Designing a nanobody against a DUF3781 protein

A phenylalanine projects from a helix of the target, a DUF3781 domain-containing protein from Lactobacillales, and all three binding loops (CDRs) of the starting nanobody gather around it. Every structure and binding outcome described here is a computational estimate, and none has been measured.

Target sequence: MEKNTIIEKVCYTDLVFERVNKKLSKTMTQNEIKFLVLATLNDNRSQFEKIGKNYYVSNMPKGIKLVINSSTYRLITVDKI

Starting binder: ELQLVESGGGLVQAGGSLTVSCAASGFTLSDYHVGWSRQAPGKERELVAGITKGGTTYYADTVKGRFTISRDNAKNTLYLQMNSLKPEDTAMYYCARYDFSLSPDGLTRYWGQGTQVTVSG

Co-folded model of the target and the binder:
């Protein structure tokens, strides 16, 4: 349920793409980052958790965690784990 | 031995349709996230359509509603159906395989040679 809503509503500010590249030490384009996020949300190995105002989506095989605001669905950051 | 071979590009009138294909060898398409990127002269290469290994599709806003990505797992072939083509869609179209892994190299992309699509008014 929440997974499908997150997939449908996730959105991005212009500044988040630079943050994601910095955090992951990559040079992805905006659309590649959006595809990574979609691929992570749709991966059955991802674990979803809501803590405070944020959804945390952890994917051990990809080695990343998405942080998404639960009210606005804005991607806040992507962290290495 | 990994290969991605694009084909089906050509000259098409604005408003027309075209399908480009990508034959993959050396790996199984359905085991990876794959997509189509394009690069116009003087512009950055950009992902326009993707399909996850689970079958979920992604489209860039500039092509949503006009382009359809699909794959034929039996033929190990990726397709991009392009409808309602505009001069702005003129570009070299590349098939890409993505490995979103933790590796020190980061996002690993493999590209084919590309197929030219030219849309004239």
């Amino acid at each position: 349920m929440e997974k499908n809503t997150i997939i449908e509503k996730v959105c991005y500010t212009d500044l988040v793409f630079e943050r994601v590249n910095k955090k992951l030490s990559k040079t992805m384009t905006q659309n590649e980052i959006k595809f990574l996020v979609l691929a992570t949300l749709n991966d059955n190995r991802s674990q979803f958790e809501k803590i405070g105002k944020n959804y945390y989506v952890s994917n051990m095989p990809k080695g990343i965690k998405l942080v998404i605001n639960s009210s606005t669905y804005r991607l806040i950051t992507v962290d290495k784990i | 031995e990994l290969q991605l071979v694009e084909s089906g590009g050509g000259l098409v009138q604005a408003g027309g349709s075209l399908t480009v294909s990508c034959a993959a060898s050396g790996f199984t398409l359905s085991d990876y996230h794959v997509g189509w990127s394009r690069q116009a002269p003087g512009k950055e290469r950009e992902l326009v359509a993707g399909i996850t290994k689970g079958g979920t599709t992604y489209y860039a806003d500039t092509v949503k509603g006009r382009f359809t990505i699909s794959r034929d797992n039996a033929k190990n072939t990726l397709y991009l159906q392009m409808n309602s083509l505009k001069p702005e869609d003129t570009a070299m179209y590349y098939c890409a395989r993505y490995d979103f892994s933790l590796s020190p190299d980061g996002l690993t992309r493999y590209w084919g040679q590309g197929t030219q699509v030219t849309v004239s008014g």

Residues are numbered sequentially along each chain, without an antibody numbering scheme. The phenylalanine is target F35. Its helix also presents nonpolar L36, L38 and A39, polar N31 and N42, and charged E32 and K34. Each round makes replacements in the parent, meaning the best design so far.

Round 1. Q: Is predicted binding lost with T56S? A: No, it is preserved. In CDR2, threonine rests against target L38 and N42. Serine, a methyl group smaller, lets go of L38 but adds a hydrogen bond to N42, while binder L102 leaves target G63. The gain and losses seem to cancel, and the parent stays.

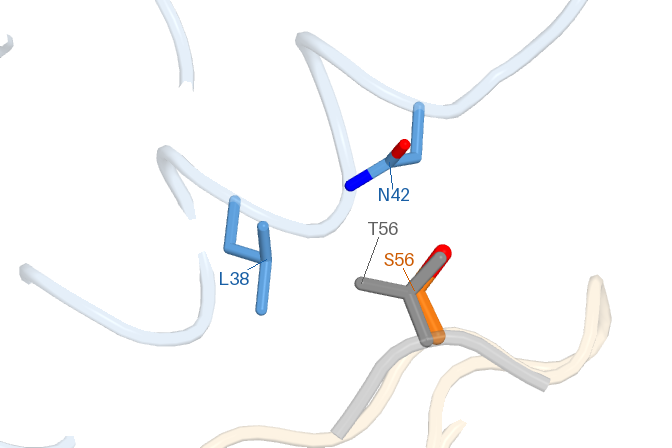
T56S beside target L38 and N42, with the old side chain gray, the new one orange and target residues blue. Each close-up shows one of several predicted models, with close polar atoms joined by dashes; the text counts only contacts that most of the models share.

Round 2. Q: Tighter or looser predicted binding after F100I? A: Looser. This CDR3 phenylalanine lies against target F35 and L36. Isoleucine keeps L36 and reaches target K62 but gives up F35. Hydrogen bonds appearing elsewhere do not make up the difference, which suggests that contact between the aromatic rings matters. Binder F100 is retained.

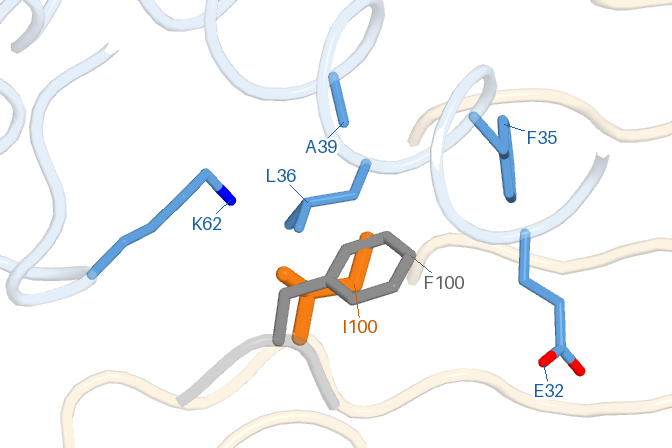
F100I among target E32, F35, L36, A39 and K62.

Round 3. Q: What consequence do Y58F and L107W have for binding? A: Binding is predicted to become stronger. In CDR2, removing the tyrosine hydroxyl ends a hydrogen bond to target N31, and the ring leaves L38 while staying against N31, K34 and F35. In CDR3, leucine meets only target M28, whereas tryptophan spans K26, M28 and E32. Binder R109 loses its hydrogen bond to the target T27 backbone. Broader coverage may outweigh the lost bonds, but neither replacement is tested alone. Both enter the new parent.

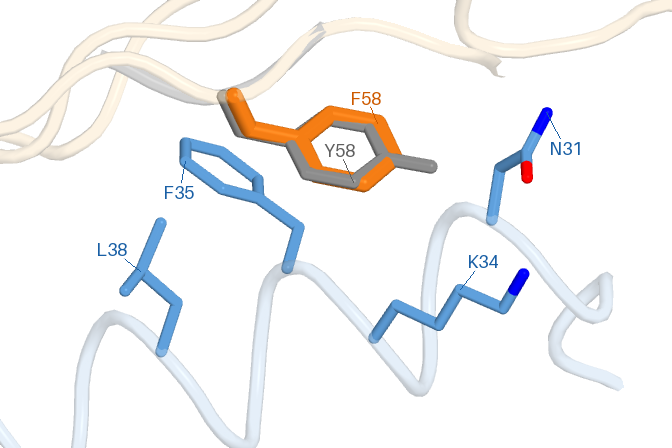
Y58F with target N31, K34, F35 and L38.

Round 4. Q: Is binding lost with V34M? A: No, it is expected to hold steady. At this CDR1 position, valine and methionine alike only graze target F35, so the longer side chain apparently adds little to the interface. A hydrogen bond appears between binder Y98 and target E32 without clear benefit. The parent keeps valine.

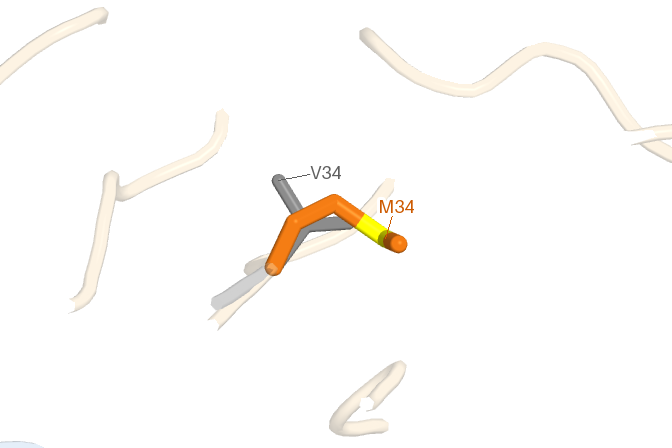
V34M, with no target residue near enough to be drawn.

Round 5. Q: Tighter or looser modelled binding after T56A? A: Tighter. Alanine cannot make the hydrogen bond that this parent's threonine offers target N42, but it still touches both L38 and N42, and binder T52 now bonds to N42 instead. Serine, tried in the earlier parent, loses L38. A small nonpolar side chain may therefore suit this spot when a neighbour satisfies the asparagine. T56A is carried forward.

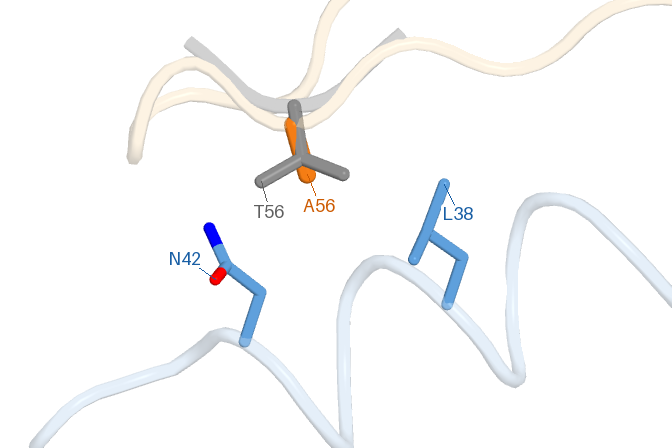
T56A next to target L38 and N42.

Round 6. Q: What does Y98S do to binding? A: Predicted binding becomes weaker. The CDR3 tyrosine leans on target E32 and F35, while the much shorter serine makes no lasting contact. Binder R109 also loses its packing and salt bridge with target E32, and binder W107 parts from target K26. The ring probably both fills space and supports its neighbours. Y98 stays in the parent.

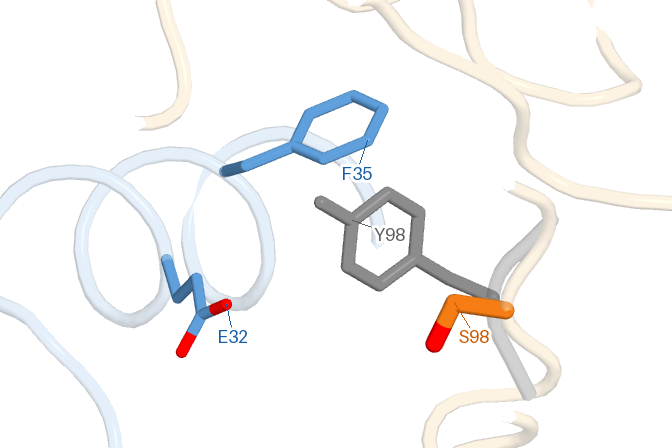
Y98S facing target E32 and F35.

Round 7. Q: Is binding lost with Y98L and R109Y together? A: No, computed binding is preserved. Within CDR3, leucine keeps target F35 but not E32, and the new tyrosine replaces arginine's salt bridge to E32 with a hydrogen bond. Among other shifts, binder D61 gains a salt bridge to target K34. Set beside the serine result, this hints that nonpolar bulk at position 98 can suffice, although the other changes may be compensating. Neither replacement is kept.

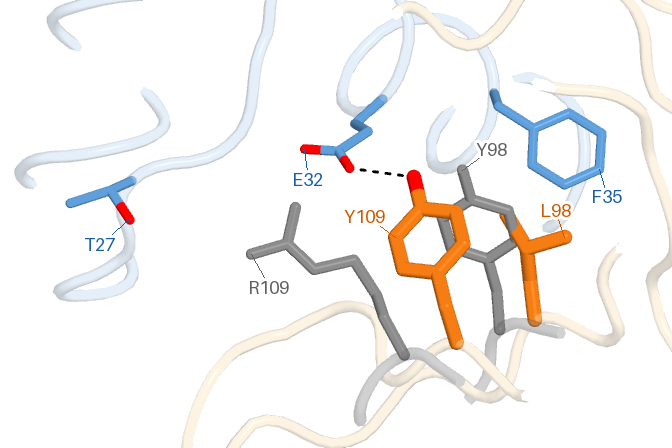
Y98L and R109Y with target T27, E32 and F35.

Round 8. Q: Tighter or looser binding after D105G? A: Tighter, by prediction. Neither aspartate nor glycine at this CDR3 position holds on to the target, and the contact changes lie elsewhere. Binder H33 gains a hydrogen bond to target K62, binder S101 bonds to the target P61 backbone, and binder L102 settles against target K80, while binder F100 leaves K62. Glycine permits backbone angles that other residues resist, which may let the loop seat better. D105G joins the parent.

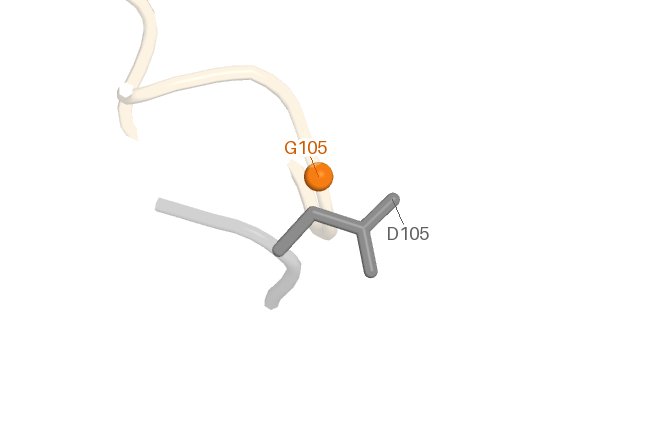
D105G, with no target residue close enough to appear.

Round 9. Q: What consequence does G50M have for binding? A: Binding is predicted to become far weaker. This CDR2 glycine just brushes target F35. With methionine, the binder cannot be placed reliably on the target, so there are no new contacts to interpret. A plausible reading is that glycine leaves room for the target's ring and a side chain crowds it. The parent is unchanged.

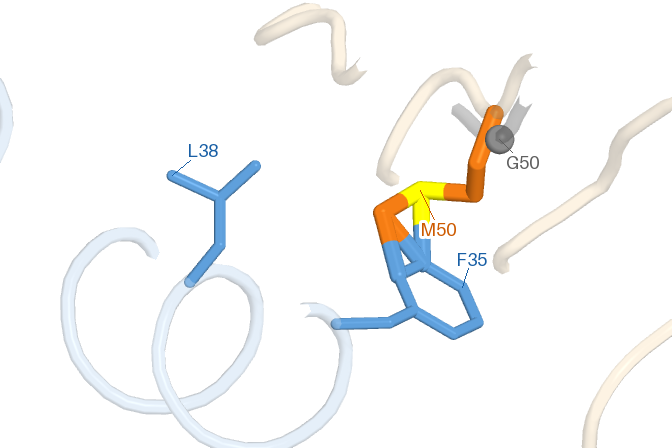
G50M near target F35 and L38.

Round 10. Q: Is binding lost with G50S and W107Y? A: Yes, predicted binding declines sharply. Serine presses on target F35, which glycine only skims. Tyrosine keeps tryptophan's contacts with target K26 and M28 but exchanges L36 for E32. Binder T52 loses its hold on target L38 and N42, and binder H33 its bond to target K62. Crowding at position 50 would fit the methionine result, though the smaller ring at 107 may share the blame. Both are discarded.

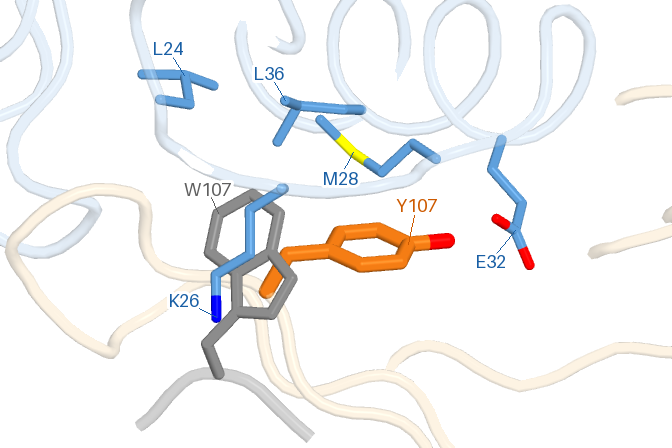
W107Y among target L24, K26, M28, E32 and L36.

Round 11. Q: Tighter or looser predicted binding after S103F? A: Neither, really. The CDR3 serine hardly reaches target P61, whereas phenylalanine lies against P61 and G63, and binder F100 regains target K62. The contacts do not explain why this extra packing brings no advantage. The parent keeps serine.

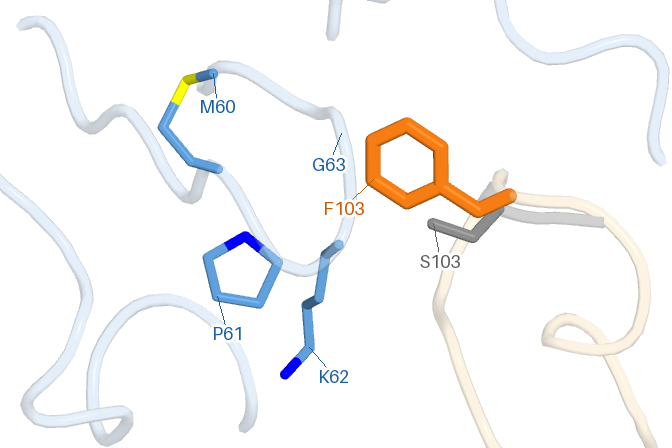
S103F beside target M60, P61, K62 and G63.

Round 12. Q: What effect does G55K have on binding? A: Essentially none, as modelled binding is about the same. Glycine and lysine each make only glancing contact with target N42 from this CDR2 position. The long, charged side chain probably points into solvent, where it is easily accommodated. The replacement is not adopted.

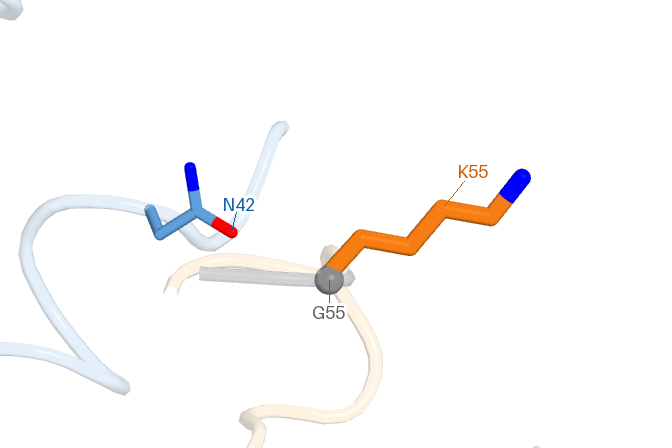
G55K near target N42.

Round 13. Q: Is binding lost with S101W? A: Yes, it is predicted to fall steeply. The CDR3 serine hydrogen-bonds to the backbone of target P61, while tryptophan loses that bond and merely brushes target K26. The bonds from binder H33 to target K62 and from binder Y98 to target E32 also go, and binder F100 shifts from target A39 to K62. The bulky ring seems to unseat the loop. Serine remains.

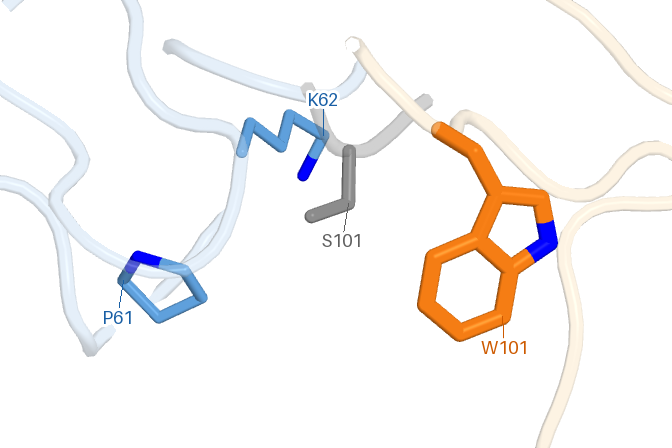
S101W with target P61 and K62.

Round 14. Q: Tighter or looser computed binding after F58R and S101N? A: Much looser. Arginine hydrogen-bonds to target N31 and touches L38, but it abandons F35 and brings a positive charge close to target K34. Asparagine loses serine's bond to the target P61 backbone and scarcely meets P61 or K62. Charge repulsion, lost aromatic packing and the missing bond could each contribute, and this pairing cannot separate them. The parent stands.

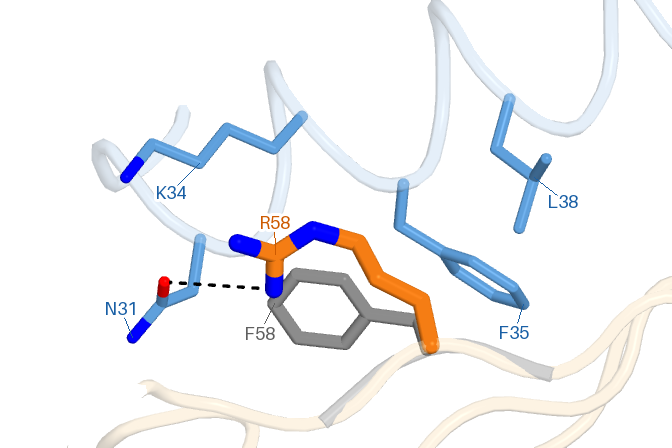
F58R among target N31, K34, F35 and L38.

Round 15. Q: What consequence do G55Y and F58P have for binding? A: Binding is expected to become much weaker. Tyrosine at 55 finds no stable partner. Proline touches target F35 and L38 but loses phenylalanine's contacts with N31 and K34, and binder T52 and A56 both release target N42. Since position 55 tolerates lysine, the backbone-restricting proline is the likelier cause, although it is not tested alone. Neither is carried forward.

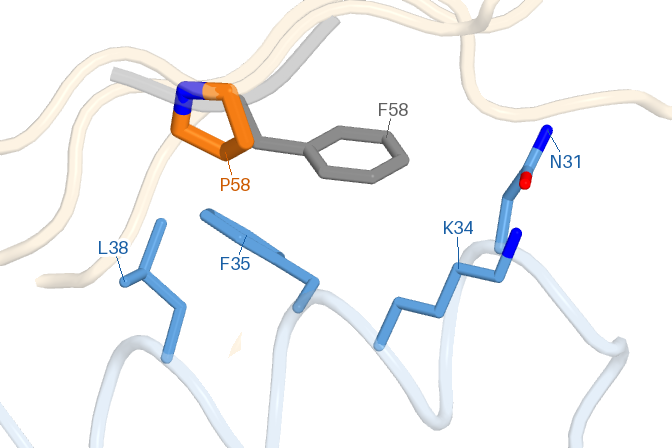
F58P with target N31, K34, F35 and L38.

Round 16. Q: Is binding lost with L102S and W107Y? A: Yes, predicted binding declines. In CDR3, serine keeps leucine's backbone bond with target K62 and adds hydrogen bonds to the K62 and G63 backbones, but gives up packing against target I64 and K80. Tyrosine trades target L36 for a hydrogen bond to E32. Binder H33, Y98 and S101 all lose hydrogen bonds to the target. The new polar contacts appear not to repay these losses, though the cost cannot be assigned to either replacement. The parent is retained.

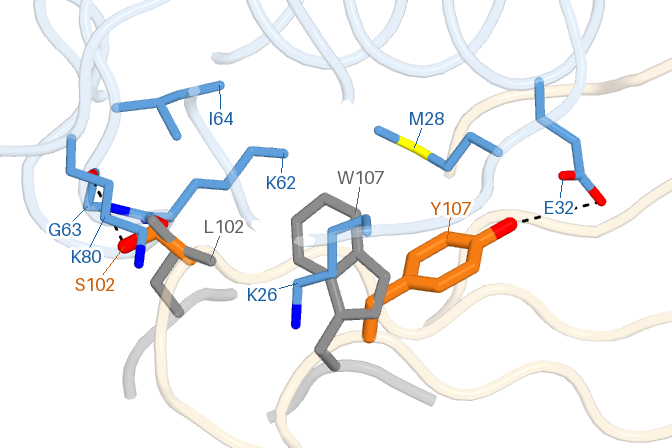
L102S and W107Y with target K26, M28, E32, K62, G63, I64 and K80.

The best design overall is the parent established in round 8, carrying T56A, Y58F, D105G and L107W. It is predicted to bind far better than the starting nanobody, and its interface is modelled with confidence.

Final binder: ELQLVESGGGLVQAGGSLTVSCAASGFTLSDYHVGWSRQAPGKERELVAGITKGGATFYADTVKGRFTISRDNAKNTLYLQMNSLKPEDTAMYYCARYDFSLSPGGWTRYWGQGTQVTVSG

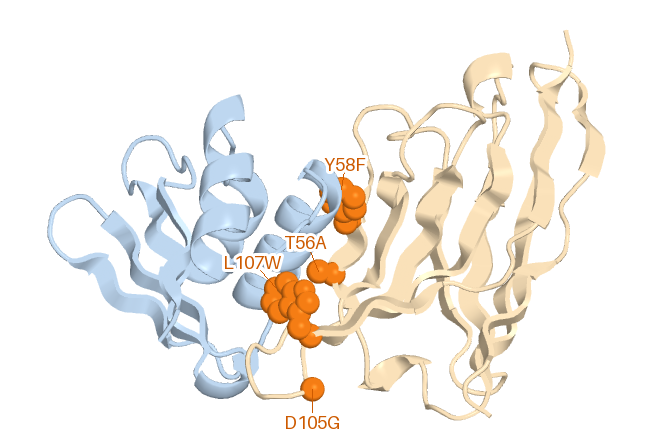
The whole final complex, with the target pale blue, the binder pale orange and side chains that differ from the start as orange spheres.

What does this target want from a binder? The predictions favor a largely aromatic and nonpolar cradle for target F35, built from binder H33, L47, T52, F58, Y98 and F100, with glycine at 50 apparently leaving room for the ring. They favor phenylalanine over isoleucine at 100 and a substantial side chain at 98. Beside target L38 and N42, alanine does best of the residues tried at 56, with binder T52 supplying the hydrogen bond.

Along CDR3, the predictions favor serine at 101 to bond with the target P61 backbone, and flexible glycine at 105. Leucine at 102 and tryptophan at 107 provide further packing, although their support, like that for phenylalanine at 58, comes only from paired replacements. Binder R109 pairs with target E32, and tyrosine is tolerated there alongside Y98L.

The predictions argue against adding a side chain at 50, shrinking 98 to serine or enlarging 101. Less directly, they disfavor arginine or proline at 58, and trading the packing at 102 and 107 for extra hydrogen bonds.